# Designing a minibinder for a DUF3231 family protein

The surface this binder covers, on a DUF3231 family protein from Bacillaceae, is largely hydrophobic. Helices supply methionines, leucines, isoleucines and aromatic rings, with loops and some charged residues alongside. The binder lays two helices across it.

Target: MPESPRLSSSEIGILWMTYQQKTMVLMMLEYFIEKADDEEAKKIMTEVQVQIQPYIQKIEELFKAENIAVPIGFTKEDVNKEVPKLYDNGFDIMLLRMLKEISMGMHTLNITMTYRADITMMFRELTQNTQKFYDDCTQYLLEKGLLPRSPYVATQKPVEHVKGTNYLGVQFERKAGTEYS

Starting binder, 67 residues: MSDADDLKLLLKLFKKAKDEFDEEFDEFIEDYDDDTKEDFREHKAQFTASQDEIIDLMEDMIEALEQ

This is the structural model for those sequences.
Amino acid sequence: MPESPRLSSSEIGILWMTYQQKTMVLMMLEYFIEKADDEEAKKIMTEVQVQIQPYIQKIEELFKAENIAVPIGFTKEDVNKEVPKLYDNGFDIMLLRMLKEISMGMHTLNITMTYRADITMMFRELTQNTQKFYDDCTQYLLEKGLLPRSPYVATQKPVEHVKGTNYLGVQFERKAGTEYS
Amino acid sequence: MSDADDLKLLLKLFKKAKDEFDEEFDEFIEDYDDDTKEDFREHKAQFTASQDEIIDLMEDMIEALEQ
């Protein structure tokens, strides 16, 4: 690697926030994995858990190298493993998918605030991995019939000779969940 | 316990964690200069908006389950 300049204030800020976000996801995953009945859901959540750990460690190393206090973050102390099973039918994956939607936007924007090549690469990797896991969650929910989908576009069936009104049946939900972000 | 009651418990735990995050943030920025604090607050605002969105979703799901 070429010379690593000191972290800029923008890099410190996005790394600090990313550390918090990843420890929060880890905390929730520990709870969800323990309560999961479905092996496919558990596999997705475990893969996310394994993928996140090295980035948390990397941020800790970056902060120690700059004499920045490593945040506590969201820890195992925030998990109450005595909480009963919260749901059937994929709520854990629905919530994880929403977390990945939010993360995907944040990681992409964070790339534009990086100056060090290693920090830029970290957020590129996080962006790519988050997109993959979002897709995995989406596929899981579709296969289980738990994700609302846009209705079929009526224009493939000519209902009227004049199609003006059927144009209004265009896809409603380019991402019905995008108002989340 | 109903699914709505279970989700209420998870929501309560998430709100507590959000409050602890807010306290930790205030400690983190305490000794930085005002310009740097402002930069950190901008980053936090984006993250907090995301947390609020998750809370809103959980509340909407609880409401739907109770109808």
């Amino acid at each position: 690697m070429p010379e690593s300049p000191r972290l800029s204030s923008s890099e410190i800020g996005i790394l600090w926030m990313t550390y918090q976000q990843k420890t929060m996801v880890l905390m929730m995953l520990e709870y969800f994995i323990e309560k999961a009945d479905d092996e496919e859901a558990k596999k997705i959540m475990t893969e996310v858990q394994v993928q996140i750990q090295p980035y948390i460690q990397k941020i800790e190393e970056l902060f120690k190298a700059e004499n920045i206090a490593v945040p506590i973050g969201f820890t195992k102390e925030d998990v109450n493993k005595e909480v009963p099973k919260l749901y059937d039918n994929g709520f854990d994956i629905m919530l994880l998918r929403m977390l990945k939607e939010i993360s995907m936007g944040m990681h992409t924007l964070n790339i534009t605030m990086t100056y060090r090549a290693d920090i830029t690469m970290m957020f590129r990797e996080l962006t790519q991995n988050t997109q993959k896991f979002y897709d995995d969650c989406t596929q899981y929910l579709l296969e289980k019939g738990l994700l609302p989908r846009s209705p079929y576009v009526a224009t493939q069936k000519p209902v009227e000779h004049v199609k003006g009104t059927n144009y209004l049946g265009v896809q409603f939900e380019r991402k019905a969940g995008t108002e989340y972000s | 316990m109903s699914d709505a009651d279970d989700l209420k418990l998870l929501l309560k735990l998430f709100k507590k964690a959000k409050d602890e995050f807010d306290e930790e943030f205030d400690e983190f920025i305490e000794d930085y200069d005002d310009d740097t604090k402002e930069d950190f607050r901008e980053h936090k605002a984006q993250f907090t908006a995301s947390q609020d969105e998750i809370i809103d979703l959980m509340e909407d799901m609880i409401e739907a389950l109770e109808q």

All structures and outcomes here are model predictions, and experiments might show something different. Each design is made from, and compared with, the best so far, called the baseline. Mutations are always in the binder.

1. Our model suggests that combining D to E at position 3, F to Y at 28 and D to K at 39 greatly hinders recognition of the target. F28 had rested on target I12 and W16, while the aspartates only grazed the surface. The variant cannot be placed reliably, and no single mutation can be blamed.

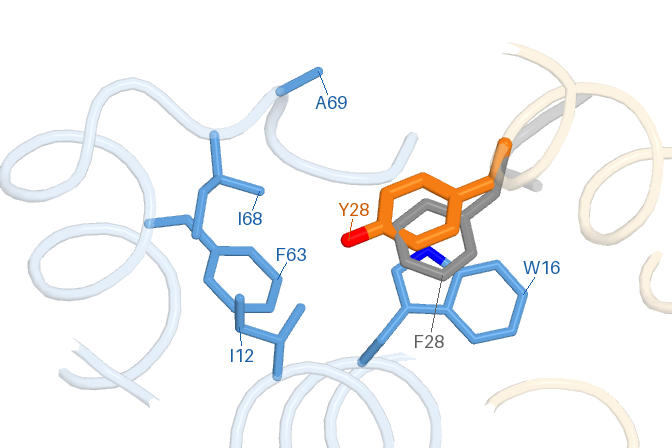
F to Y at position 28 near target I12 and W16, with the old side chain gray, the new one orange and target residues blue. Here and below, any dashes link polar atoms that lie close in one sampled model; the text counts only contacts that most of the models share.

2. Engineered into the baseline, F to V at position 25 is predicted to loosen binding. The ring lay against target W16, and with valine no dependable binding arrangement emerges. The shorter side chain probably covers the tryptophan poorly.

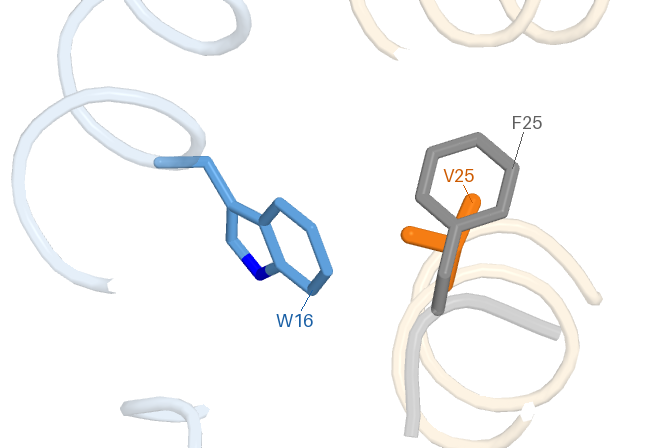
F to V at position 25, beside target W16.

3. If L to P at position 10 is tested, it should come out about level with the baseline. Leucine packs against target F32 and L86, whereas proline just brushes L86. Proline also tends to disrupt helices, so the contacts leave this tolerance unexplained.

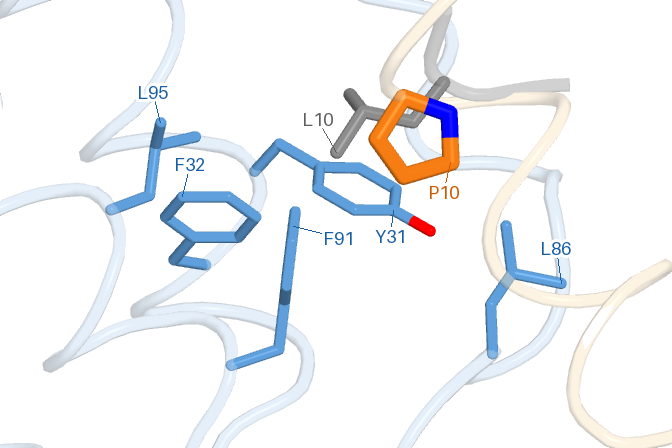
L to P at position 10, with target Y31, F32 and L86.

4. When L to S at position 13, E to L at 24 and M to W at 61 are introduced, predicted binding is weakened. Leucine cannot make E24's hydrogen bonds to target Q20 and the backbone of I72 and G73. M61 had met target F91, and L13 made only glancing contact. With the variant's placement uncertain, the cause stays open.

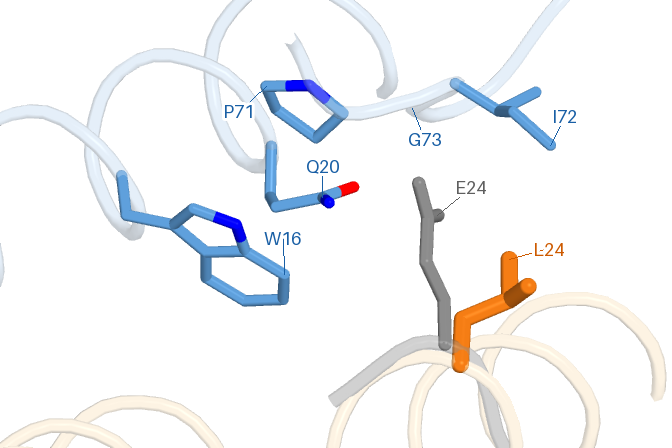
E to L at position 24, laid onto the earlier design's pose, with target W16, Q20, I72 and G73.

5. Our model suggests that H to Q at position 43 greatly enhances recognition. Histidine, in the second helix, sat against target G13, I14 and M113, while glutamine keeps only G13. Binder L10 also loses target L86. These losses do not explain the gain, but this design becomes the baseline.

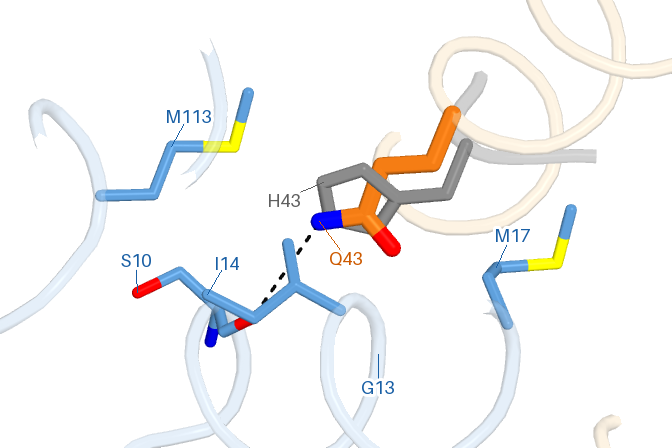
H to Q at position 43, with target G13, I14 and M113.

6. In the new baseline, L to K at position 13 is predicted to tighten binding substantially. Leucine had no stable partner, but lysine lies along target E77 and hydrogen bonds to the backbone of D78. A long, positive side chain plausibly suits this acidic loop. Binder D6 also gains a hydrogen bond to target Y31. The mutation is carried forward.

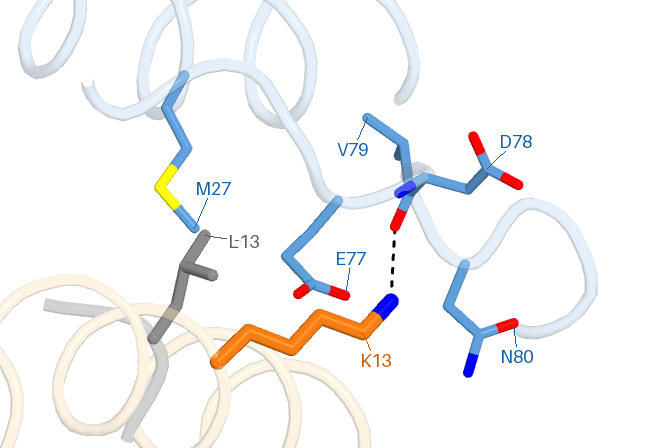
L to K at position 13, with target E77, D78 and N80.

7. Tested together, L to I at position 9, Y to F at 32 and M to K at 61 should fall far behind the baseline. Position 9 has no lasting contact either way, and the ring at 32 moves toward target S9. Methionine at 61 packed against target Y87, N89 and F91, of which lysine retains only F91. That loss may contribute, though it is not isolated here.

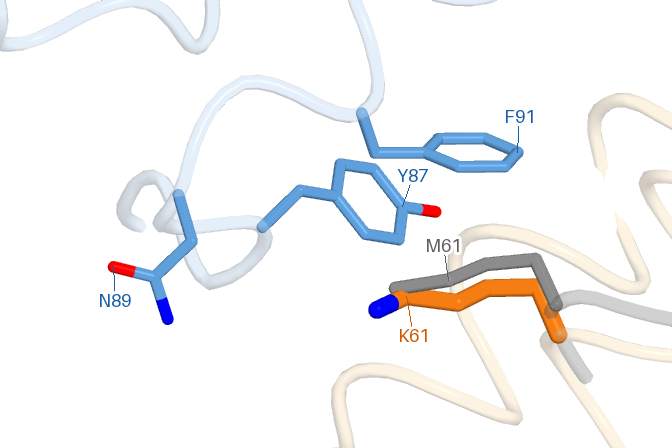
M to K at position 61, with target Y87, N89 and F91.

8. With E to Q at position 20, F to H at 28 and I to K at 54, modelled binding is much weaker. The binder shifts. Q20 skims a target loop, while H28 hydrogen bonds to target W16 but loses I12. K54 trades target M24 for I102, bringing charge into a greasy patch. Any of these could be costly.

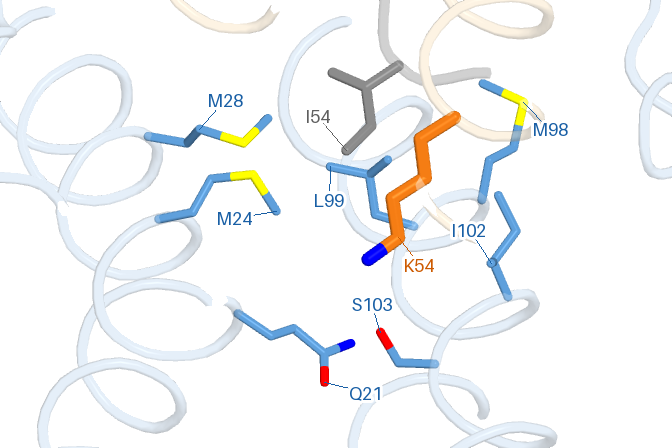
I to K at position 54, with target M24, L99 and I102.

9. Our model suggests that T to D at position 36, Q to R at 46 and E to R at 53 together enhance recognition. D36 hydrogen bonds to target S9, which threonine only grazed, and R46 lightly touches target L109. R53 packs against target M98 and forms a salt bridge with E101, replacing a like charge with an opposite one. Credit cannot be divided, and all three join the baseline.

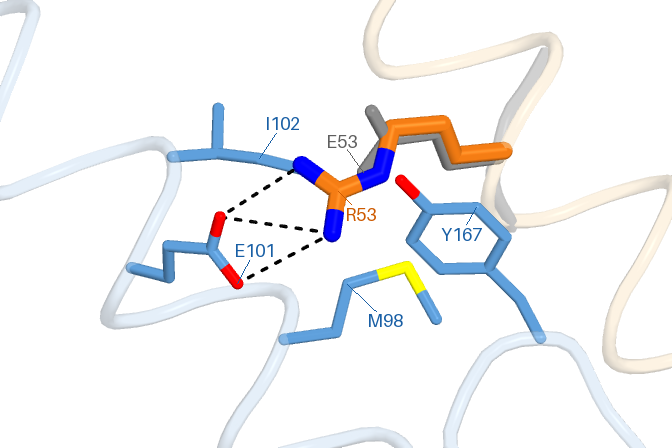
E to R at position 53, with the old binder laid onto the new pose and target M98 and E101 drawn.

10. Engineered into this baseline, I to D at position 54 loosens predicted binding sharply. Isoleucine nestles among target M24, L95 and L99, which aspartate hardly reaches. Lost packing and a charge among nonpolar neighbors are the likely costs, consistent with the lysine variant in design 8.

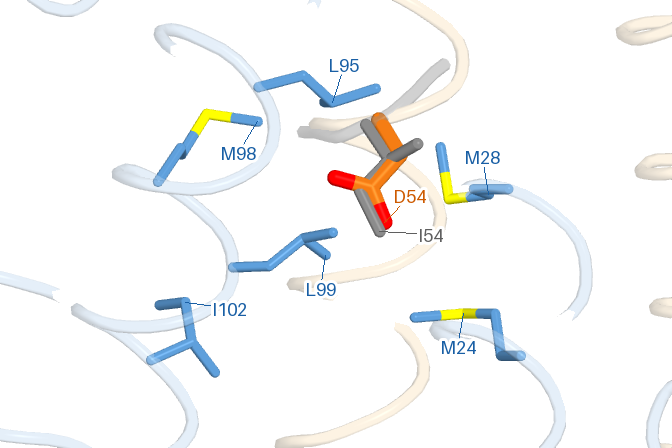
I to D at position 54, with target M24, L95 and L99.

11. If M to S at position 61 is tested, it should come out behind the baseline. Serine keeps target F91 but gives up Y87 and N89, and binder L65 loses Y87 too. Methionine's long, nonpolar side chain seems to help seat this end of the helix.

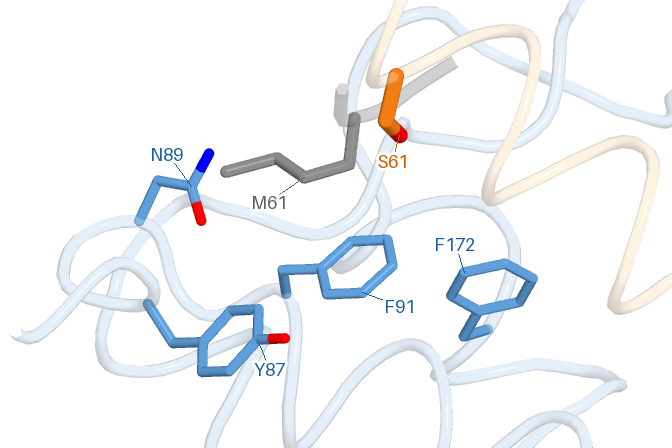
M to S at position 61, with target Y87, N89 and F91.

12. When E to S at position 24 is introduced, computed binding is essentially unchanged. Glutamate's hydrogen bonds to target Q20, I72 and G73 disappear, along with its packing on W16. Exposed hydrogen bonds may add little because water competes for them. The baseline keeps E24.

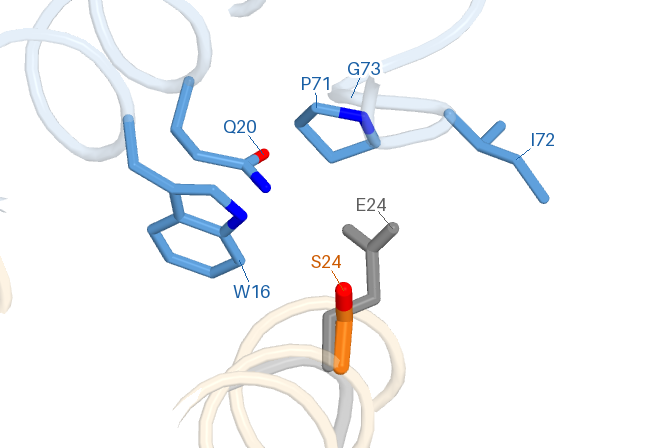
E to S at position 24, with target W16, Q20, I72 and G73.

13. Our model suggests that F to I at position 21 hinders recognition. Isoleucine still meets target W16, Q20 and F74 but misses M17, and binder F47 loses target M24 and F74. The ring may both fill this site and support its neighbor.

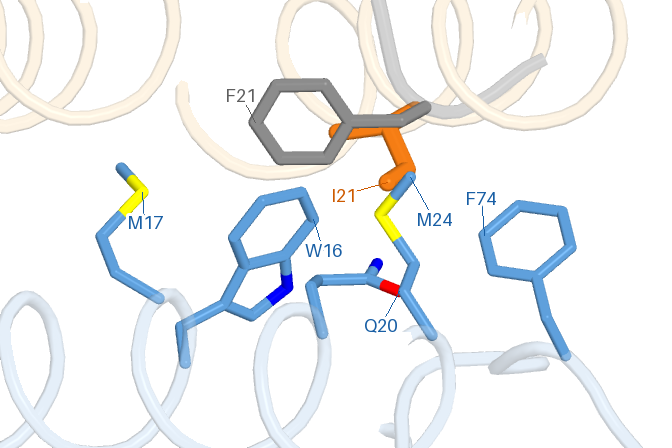
F to I at position 21, with target W16, M17, Q20 and F74.

14. Engineered into the current baseline, F to V at position 25 is expected to loosen binding greatly. Phenylalanine spans target W16 and M17, while valine reaches only W16. Binder F14 and F21 also lose target F74. As in design 2, valine appears too small.

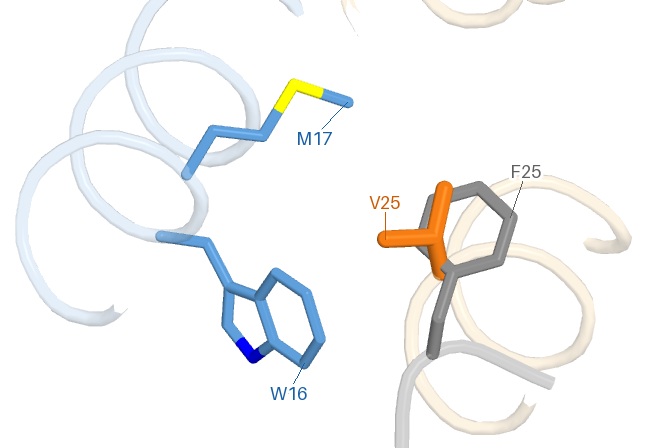
F to V at position 25, with target W16 and M17.

15. If tested, L to P at position 57 should trail the baseline. Leucine contacts target F91, L95 and M98, and proline holds only L95. Reduced packing and strain in the second helix are both plausible causes.

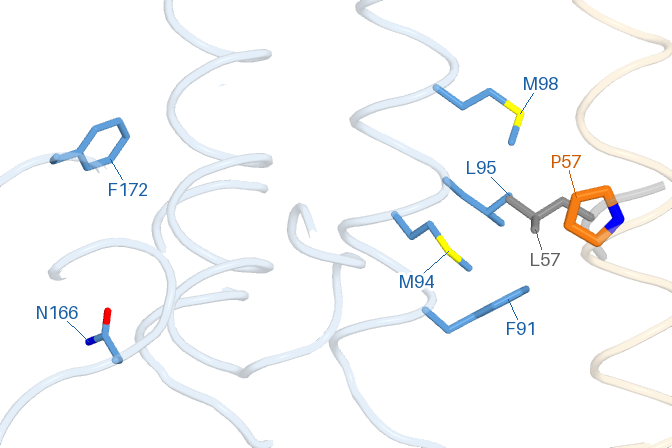
L to P at position 57, with target F91, L95 and M98.

16. When F to M at position 21, Q to A at 43 and M to D at 61 are introduced, predicted binding drops steeply. The binder shifts, with M21 losing target F74, A43 adding G13, and D61 barely reaching F91. This fits the single mutations at 21 and 61, without revealing which change matters most.

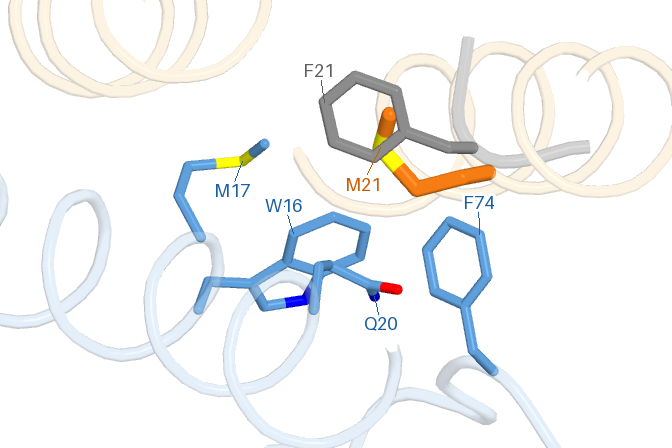
F to M at position 21, with target W16, M17, Q20 and F74.

17. Our model suggests that Y to L at position 32 has little effect on recognition. This residue, in the loop between the binder's helices, swaps target S9 for I12 and G13, while binder D33 picks up a backbone hydrogen bond to S9. The changes may offset each other, and Y32 stays.

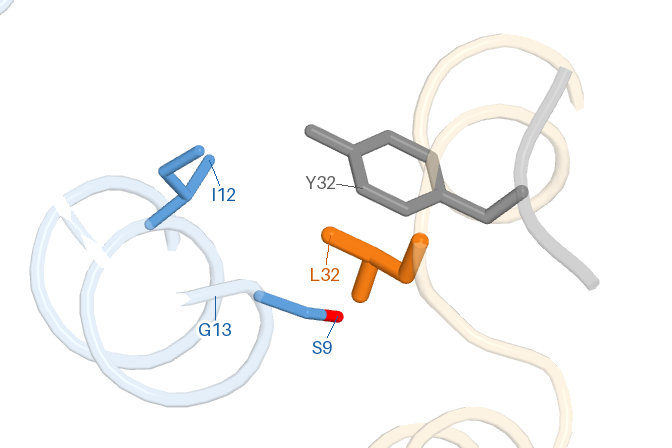
Y to L at position 32, with target S9, I12 and G13.

Design 9 is the best overall, with a confidently modelled interface and predicted binding far better than the start. It carries K13, D36, Q43, R46 and R53.

Final binder: MSDADDLKLLLKKFKKAKDEFDEEFDEFIEDYDDDDKEDFREQKARFTASQDRIIDLMEDMIEALEQ

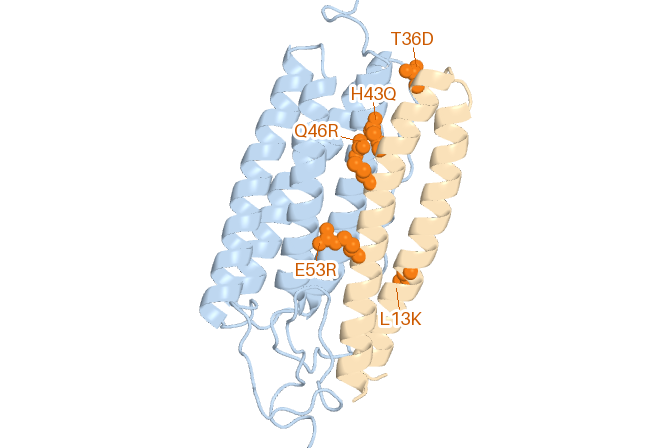
The final complex, with the target pale blue, the binder pale orange and side chains that differ from the start as orange spheres.

For this target, the predictions favor a hydrophobic center. Binder F21 and F25 cover target W16 and M17, apparently needing their large rings, and F14, F28 and F47 extend the aromatic surface, though none was mutated alone. On the second helix, nonpolar I54, L57 and M61 cover the patch formed by target M24, Y87, F91, L95, M98 and L99.

Around that center, the predictions favor polar side chains: lysine at 13 beside the target's acidic loop, and glutamine over histidine at 43. Arginine at 53 facing target E101 and aspartate at 36 facing target S9 are supported only as a group with R46. Positions 10, 24 and 32 each tolerate the one substitution tested alone. The changes to avoid, on these predictions, are smaller side chains at 21, 25 or 61, charge at 54 and proline at 57.